Engineer: The target is an IrrE N-terminal-like domain-containing protein from Bacillaceae, and the binder is a 74-residue minibinder. How does the starting design sit?

Target: MALNNYATTALEDWVSNWYIRNYIDSPMDLKIEKIAQTYRIFIHQKEVPARFDIVGRYKAIVLDKRCSQEEQREQFFHELCHILRHTGHQTMMPESFRELQEWDANHFTLYAALPYHMIKQYDFENPGIISTLAQDFEVTEDLCRDRLNKINRKTTNMQSSYLLR

Starting design: QPELTPQEEKDIERIAILIFGLTPKRAKILVKALKKAFKNGDKEVTLYFNDETGPERFHMNAEQVKNIRDVFLN

A model of the two together, with the target as the first chain:
Amino acid sequence: MALNNYATTALEDWVSNWYIRNYIDSPMDLKIEKIAQTYRIFIHQKEVPARFDIVGRYKAIVLDKRCSQEEQREQFFHELCHILRHTGHQTMMPESFRELQEWDANHFTLYAALPYHMIKQYDFENPGIISTLAQDFEVTEDLCRDRLNKINRKTTNMQSSYLLR
Amino acid sequence: QPELTPQEEKDIERIAILIFGLTPKRAKILVKALKKAFKNGDKEVTLYFNDETGPERFHMNAEQVKNIRDVFLN
Repeated sequence: MALNNYATTALEDWVSNWYIRNYIDSPMDLKIEKIAQTYRIFIHQKEVPARFDIVGRYKAIVLDKRCSQEEQREQFFHELCHILRHTGHQTMMPESFRELQEWDANHFTLYAALPYHMIKQYDFENPGIISTLAQDFEVTEDLCRDRLNKINRKTTNMQSSYLLR
Repeated sequence: QPELTPQEEKDIERIAILIFGLTPKRAKILVKALKKAFKNGDKEVTLYFNDETGPERFHMNAEQVKNIRDVFLN
């Protein structure tokens, strides 16, 4: 994969800037408990589907404890996006708007769990890159594949556009 | 000493239902117990329910009580 031509999205840059401001520079710094503390979000683990709840000033993310630790970590970022970017009268919104919010939360999860300023330091030509990213960032291999596939598709499209100058 | 407003009591009631899995009836009992604990400086709350849904011991440890106190009475 050729990262030298990848152009980050605005959401990717927003996430990286937030991480940099909070001294989150490496995978070891990427602790969901620390992020939750920063936003005054309480994490709960229960045998139910993941969700978020906001009740007055009380903010909570419920992680599905039936899932793996890696899956629960991905759930955290998904629900975090809803708390940070989607808090409004969701029951009053059209279904297509809620689908856009879920699309946004899925992309936020990719960018927050596998931030570009960290992953760009890896050798993407390494045959074990997916296993290495999953281990270092404590996420599923499927998430890593999705992240890299999207980077690769966007890099390929940029190369085609550049060659047409 | 600050007291919980009626809205804050309703918010804690909702937290008790959504997060701690209590019935609405049990949630109201928890709100009353928390109000008393906040006034008395109690660090923990233990309740013994015996109602239509059966007997149950419910416990809030010091961290949980402090978290609720800090959110609503800070």

Analyst: All structures and outcomes here are computed, and no binder has been made or tested. Two binder helices lie against the target's strands and adjoining loops. On helix 1, Asp11, Arg14 and Ile15 rest on target Val55, and Ile15 also meets Tyr58. Glu8 forms a salt bridge with target Arg57, while Leu18 and Ile19 make backbone hydrogen bonds to target Lys46. On helix 3, Asn67, Ile68, Val71 and Phe72 together cover target Phe42, Arg57 and Tyr58.

Engineer: What does Y48E do to the binder?

Analyst: Tyr48, on strand 1, has no lasting contact with the target. Computed binding stays about level, so the baseline remains the starting design. Glutamate makes no contact either.

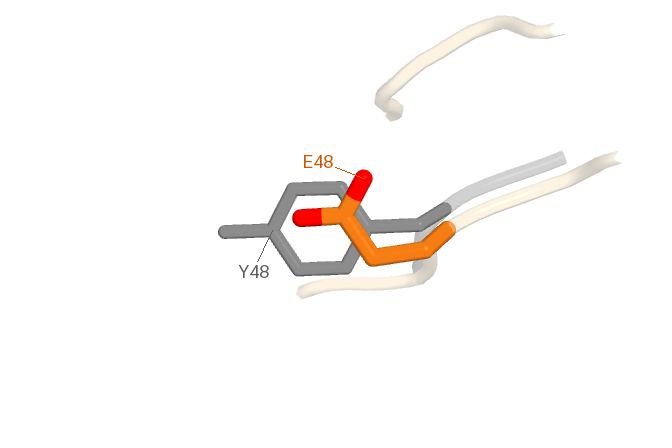
Y48E, with the old side chain gray and the new one orange; target residues, blue in close-ups, are too distant to appear. Dashes in these pictures mark polar contacts in a single prediction; a bond that most other predictions lack is treated as absent in the text.

Engineer: And the charge reversal K43D?

Analyst: Lys43 sits in a binder loop, off the interface. The prediction hardly moves, and lysine stays. Aspartate is also out of contact, which probably explains the indifference.

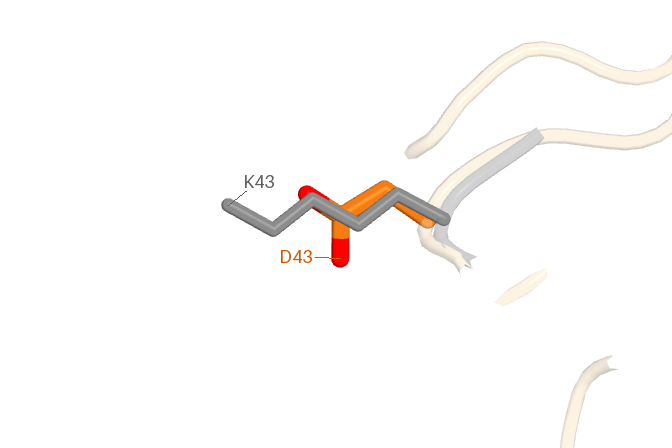
K43D, with no target residue close enough to draw.

Engineer: What about Q1K?

Analyst: Gln1, at the binder's N-terminus, does not engage the target. The variant comes out ahead in the prediction and becomes the baseline. Lys1 finds no steady partner, so the contacts don't explain the gain.

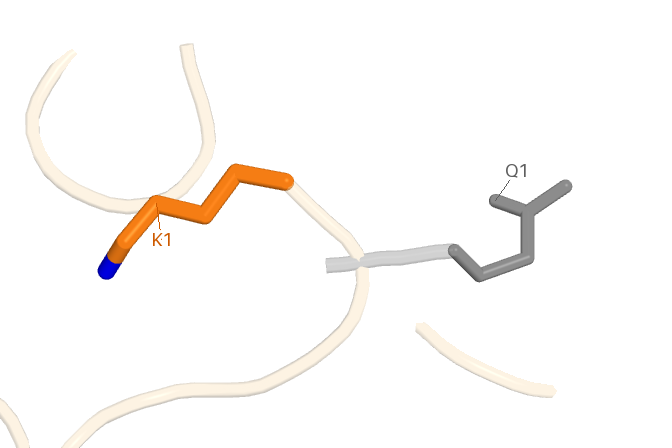
Q1K, with the old binder laid onto the new pose and no target residue nearby.

Engineer: How does R14E/I19V fare?

Analyst: Both are on helix 1. Arg14 lies against target Val55, and Ile19 packs against target His44 while making a backbone hydrogen bond to Lys46. The modelled interface deteriorates sharply, and neither substitution is kept. The binder has no reliable placement. Glutamate reverses a charge and shortens the chain covering Val55, while valine removes a carbon from the packing at 19. Either or both could be responsible.

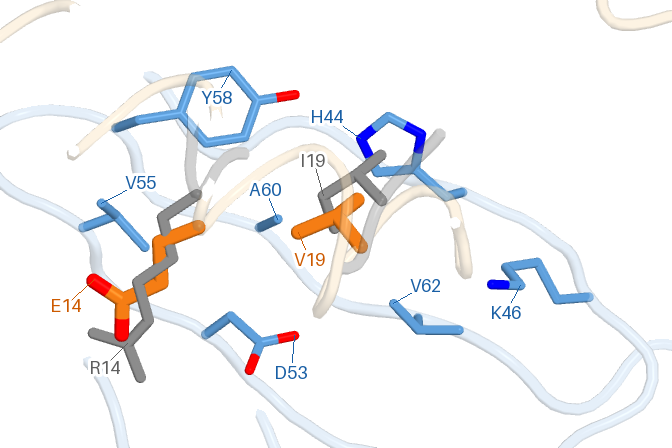
R14E/I19V, with target residues including His44, Lys46, Asp53 and Val55.

Engineer: What happens with R57K on the binder?

Analyst: The binder's own Arg57, on strand 2, is clear of the target. The modelled interface is essentially unchanged, and arginine stays. Lysine preserves the charge and adds no contact.

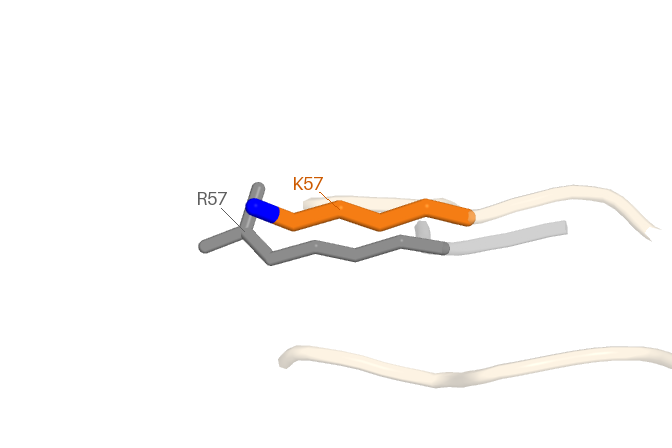
Binder R57K, with no target residue within drawing range.

Engineer: And A62S?

Analyst: Binder Ala62 belongs to helix 3 but takes no part in the interface. The variant ties with the baseline in the prediction and is not adopted. Serine's small hydroxyl seems tolerated, without reaching the target.

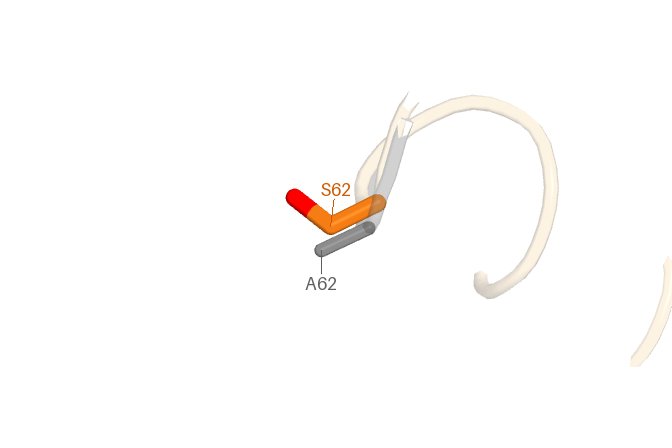
A62S, with no target residue near enough to show.

Engineer: What does I68S/F72Y do on that helix?

Analyst: Ile68 and Phe72 both press against target Tyr58. The pair is predicted to diminish binding greatly and is dropped. No dependable pose emerges. Serine gives up most of a hydrophobic side chain and tyrosine adds a polar hydroxyl, so the nonpolar cover over Tyr58 may suffer, though their effects can't be separated here.

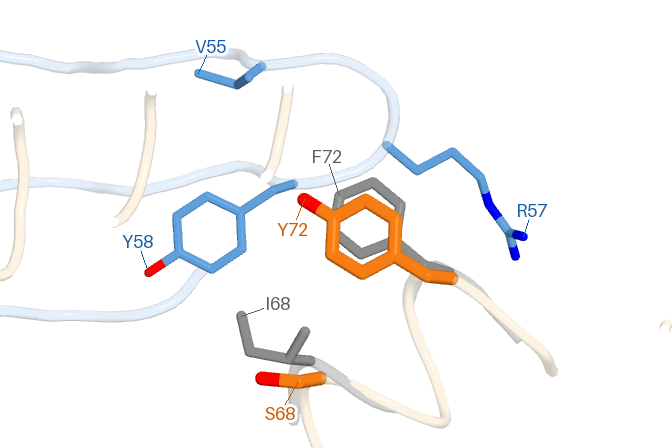
I68S/F72Y, with target Val55, Arg57 and Tyr58.

Engineer: What about D11E?

Analyst: Asp11, on helix 1, sits against target Val55. Computed binding goes down steeply, so aspartate stays. With glutamate, the binder's position becomes uncertain. The charge is the same, which suggests that length matters: an extra methylene may not fit beside Val55.

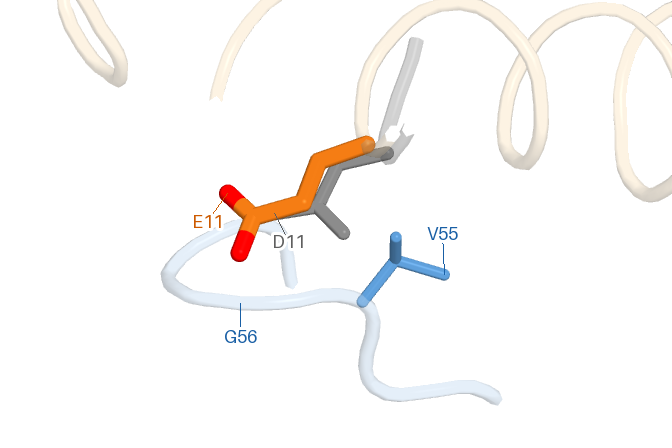
D11E, beside target Val55 and Gly56.

Engineer: And F72R?

Analyst: This replaces the ring resting on target Tyr58. The variant comes out far behind in the prediction and is discarded. Arg72 holds no contact, and the pose shifts. Binder Asp11 leaves Val55, and Leu18 loses its backbone hydrogen bonds to target Lys46 and Arg51. Leu18 now meets target Asp53, and Ile19 reaches Phe42 and makes a backbone hydrogen bond to His44, without making up the loss. A flexible, charged chain is probably a poor replacement for a nonpolar ring against Tyr58.

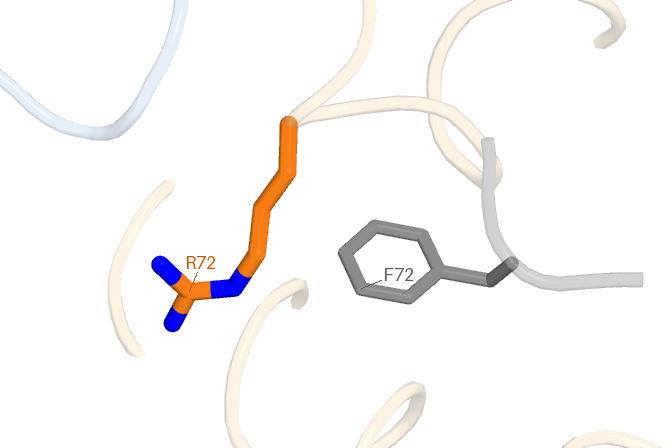
F72R, with the old binder laid onto the new pose and no target residue close enough to draw.

Engineer: How does T53D/Q64D compare?

Analyst: Neither binder Thr53, in a loop, nor Gln64, on helix 3, touches the target consistently. The modelled interface improves, and both substitutions join Lys1 in the baseline. Binder Asp53 stays out of contact, but Asp64 grazes target His44, and binder Phe20 now packs against that histidine too. A short carboxylate may suit the polar imidazole and let Phe20 settle there, although neither substitution can take sole credit.

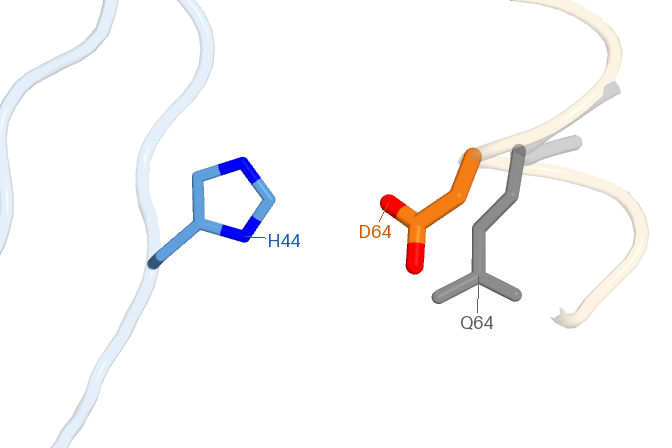
Q64D, next to target His44.

Engineer: What does I19S do?

Analyst: In this baseline, Ile19 packs against target His44 and Asp53 and keeps its backbone hydrogen bond to Lys46. Computed binding goes down heavily, and isoleucine is retained. The variant has no convincing docked position. Serine has the same backbone groups, so the likely loss is hydrophobic bulk against the target's strands. That fits the earlier pair containing the smaller valine, without proving valine was the cause.

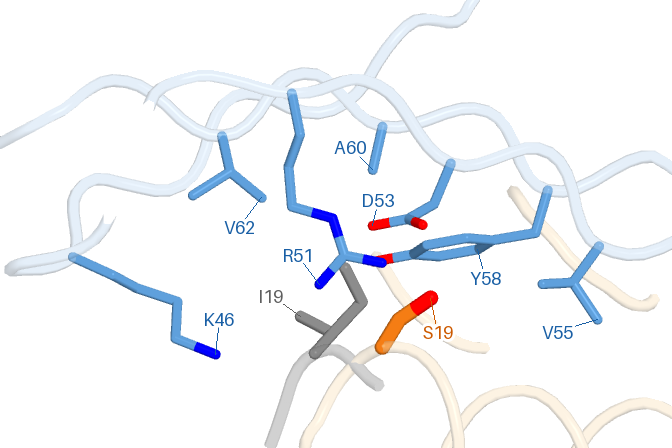
I19S laid onto the earlier design's pose, with target residues including Lys46, Asp53, Val55 and Tyr58.

Engineer: And N61P?

Analyst: Asn61 lies in the binder loop leading into helix 3, with no target partner. The modelled interface deteriorates badly, so asparagine stays. Pro61 makes no contact either, but the pose moves. Binder Asp11 loses Val55, and Leu18 its hydrogen bond to Lys46. Ile19 trades packing on target His44 for Phe42 and Val55, gaining a backbone hydrogen bond to His44. Asparagine often caps the start of a helix, and proline may remove that support or strain the loop, displacing the binding helices.

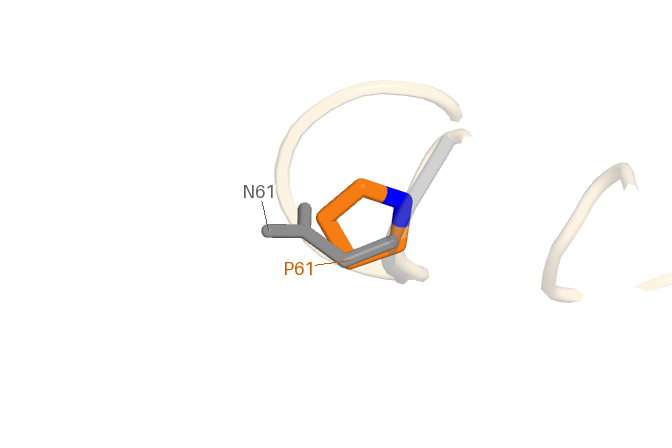
N61P, with the old binder laid onto the new pose and no target residue in range.

Engineer: What about D64E?

Analyst: Binder Asp64 just brushes target His44. Lengthening it is predicted to diminish binding, and the baseline holds. Glu64 loses that touch, and binder Phe20 also comes off His44. Since glutamate and the original glutamine are both longer, and both lack these contacts, aspartate's short reach appears to matter beyond its charge.

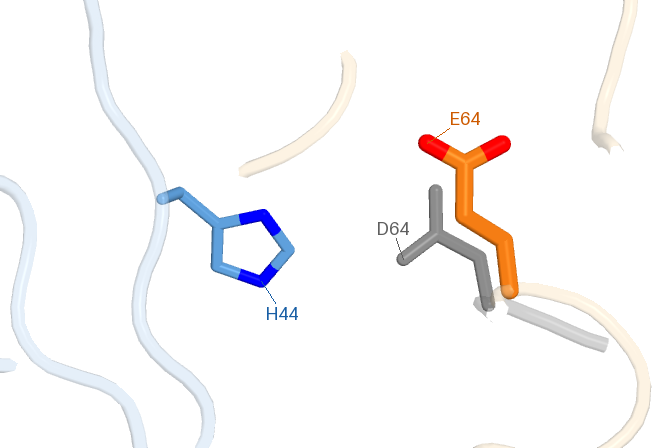
D64E, with target His44.

Engineer: And the reverse swap, E8D?

Analyst: Glu8, on helix 1, makes the salt bridge with target Arg57. Computed binding is about the same, and glutamate stays. Aspartate loses the bridge, presumably for lack of reach. That ion pair seems to add little, as is common where water competes for the charges.

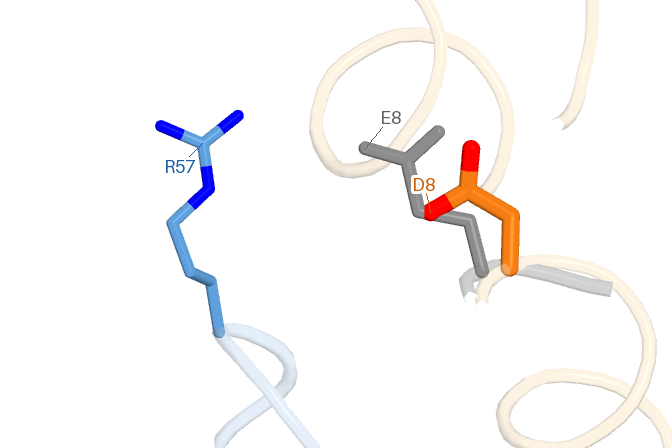
E8D, with target Arg57.

Engineer: How does P2E fare?

Analyst: Pro2 is in the binder's N-terminal loop, apart from the target. The prediction shows no real difference, so proline remains. Glu2 gains no partner. Binder Leu18 loses its backbone hydrogen bond to target Lys46, which suggests that this bond is dispensable.

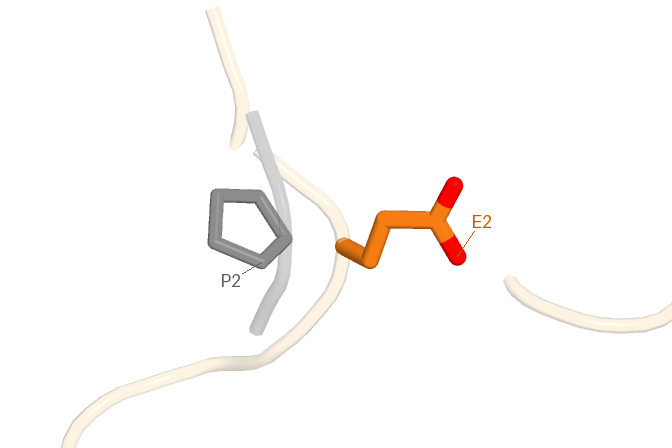
P2E, with no target residue close by.

Engineer: What happens with V71I?

Analyst: Val71, on helix 3, nestles among target Phe42, Arg57 and Tyr58, with a backbone hydrogen bond to Arg57. The variant comes out well behind in the prediction and is set aside. It cannot be placed on the target with confidence. Isoleucine is likewise branched and hydrophobic, so its extra carbon probably overfills a snug site.

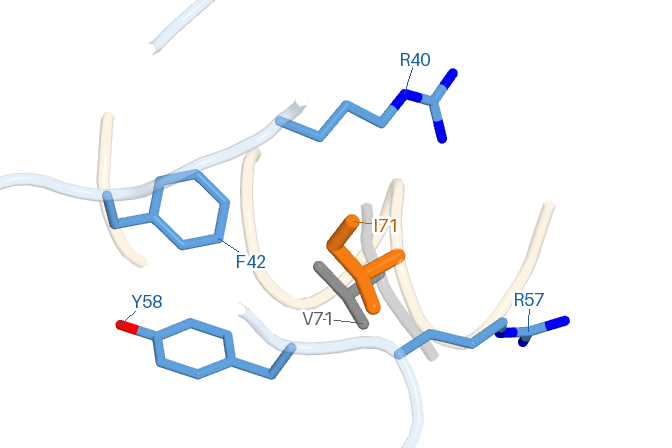
V71I, among target Arg40, Phe42, Arg57 and Tyr58.

Engineer: And Y48D?

Analyst: Binder Tyr48 is still away from the interface. This substitution is predicted to boost binding and enters the baseline. Asp48 has no steady target contact, so the contacts offer no explanation. Negative charge alone is an unconvincing one, because glutamate made no difference here, albeit on an earlier baseline.

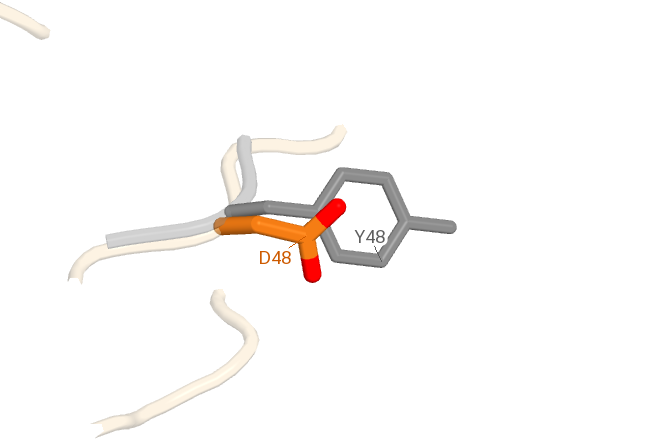
Y48D, with no target residue near enough to appear.

Engineer: Which design is best overall?

Analyst: The one carrying Q1K/Y48D/T53D/Q64D. It comes out far ahead of the start in the prediction, with a confidently modelled interface.

Final design: KPELTPQEEKDIERIAILIFGLTPKRAKILVKALKKAFKNGDKEVTLDFNDEDGPERFHMNAEDVKNIRDVFLN

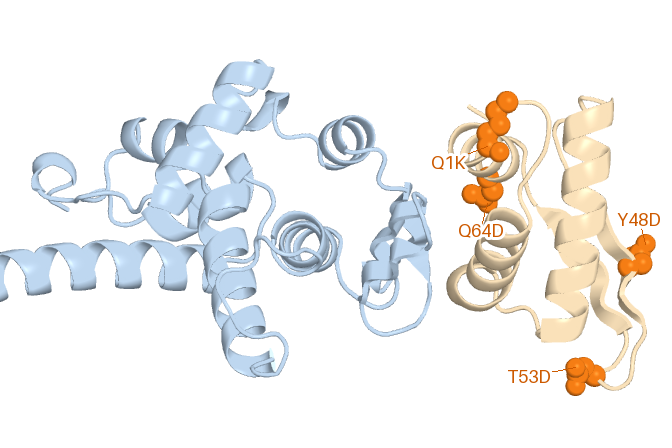
The whole final complex, with the target pale blue, the binder pale orange and the side chains that differ from the start as orange spheres.

Engineer: So what does this target want from a binder?

Analyst: The predictions favor two closely fitted helices. On helix 1, Asp11, Arg14 and Ile15 cover target Val55, Ile19 lies on target His44 and Asp53, and Phe20 also meets His44. Position 11 favors the short aspartate, and 19 a bulky hydrophobic side chain. On helix 3, Asn67 meets target Phe42, a compact valine at 71 fits among Phe42, Arg57 and Tyr58, and a nonpolar ring at 72 rests on Tyr58. Nearby, aspartate is preferred to glutamate at 64.

The predictions argue against lengthening 11 or 71, or putting serine at 19, arginine at 72 or proline at 61. R14E/I19V and I68S/F72Y are disfavored as pairs. The Glu8 salt bridge looks optional, and the computed gains at 1 and 48 have no contact behind them to make a rule from.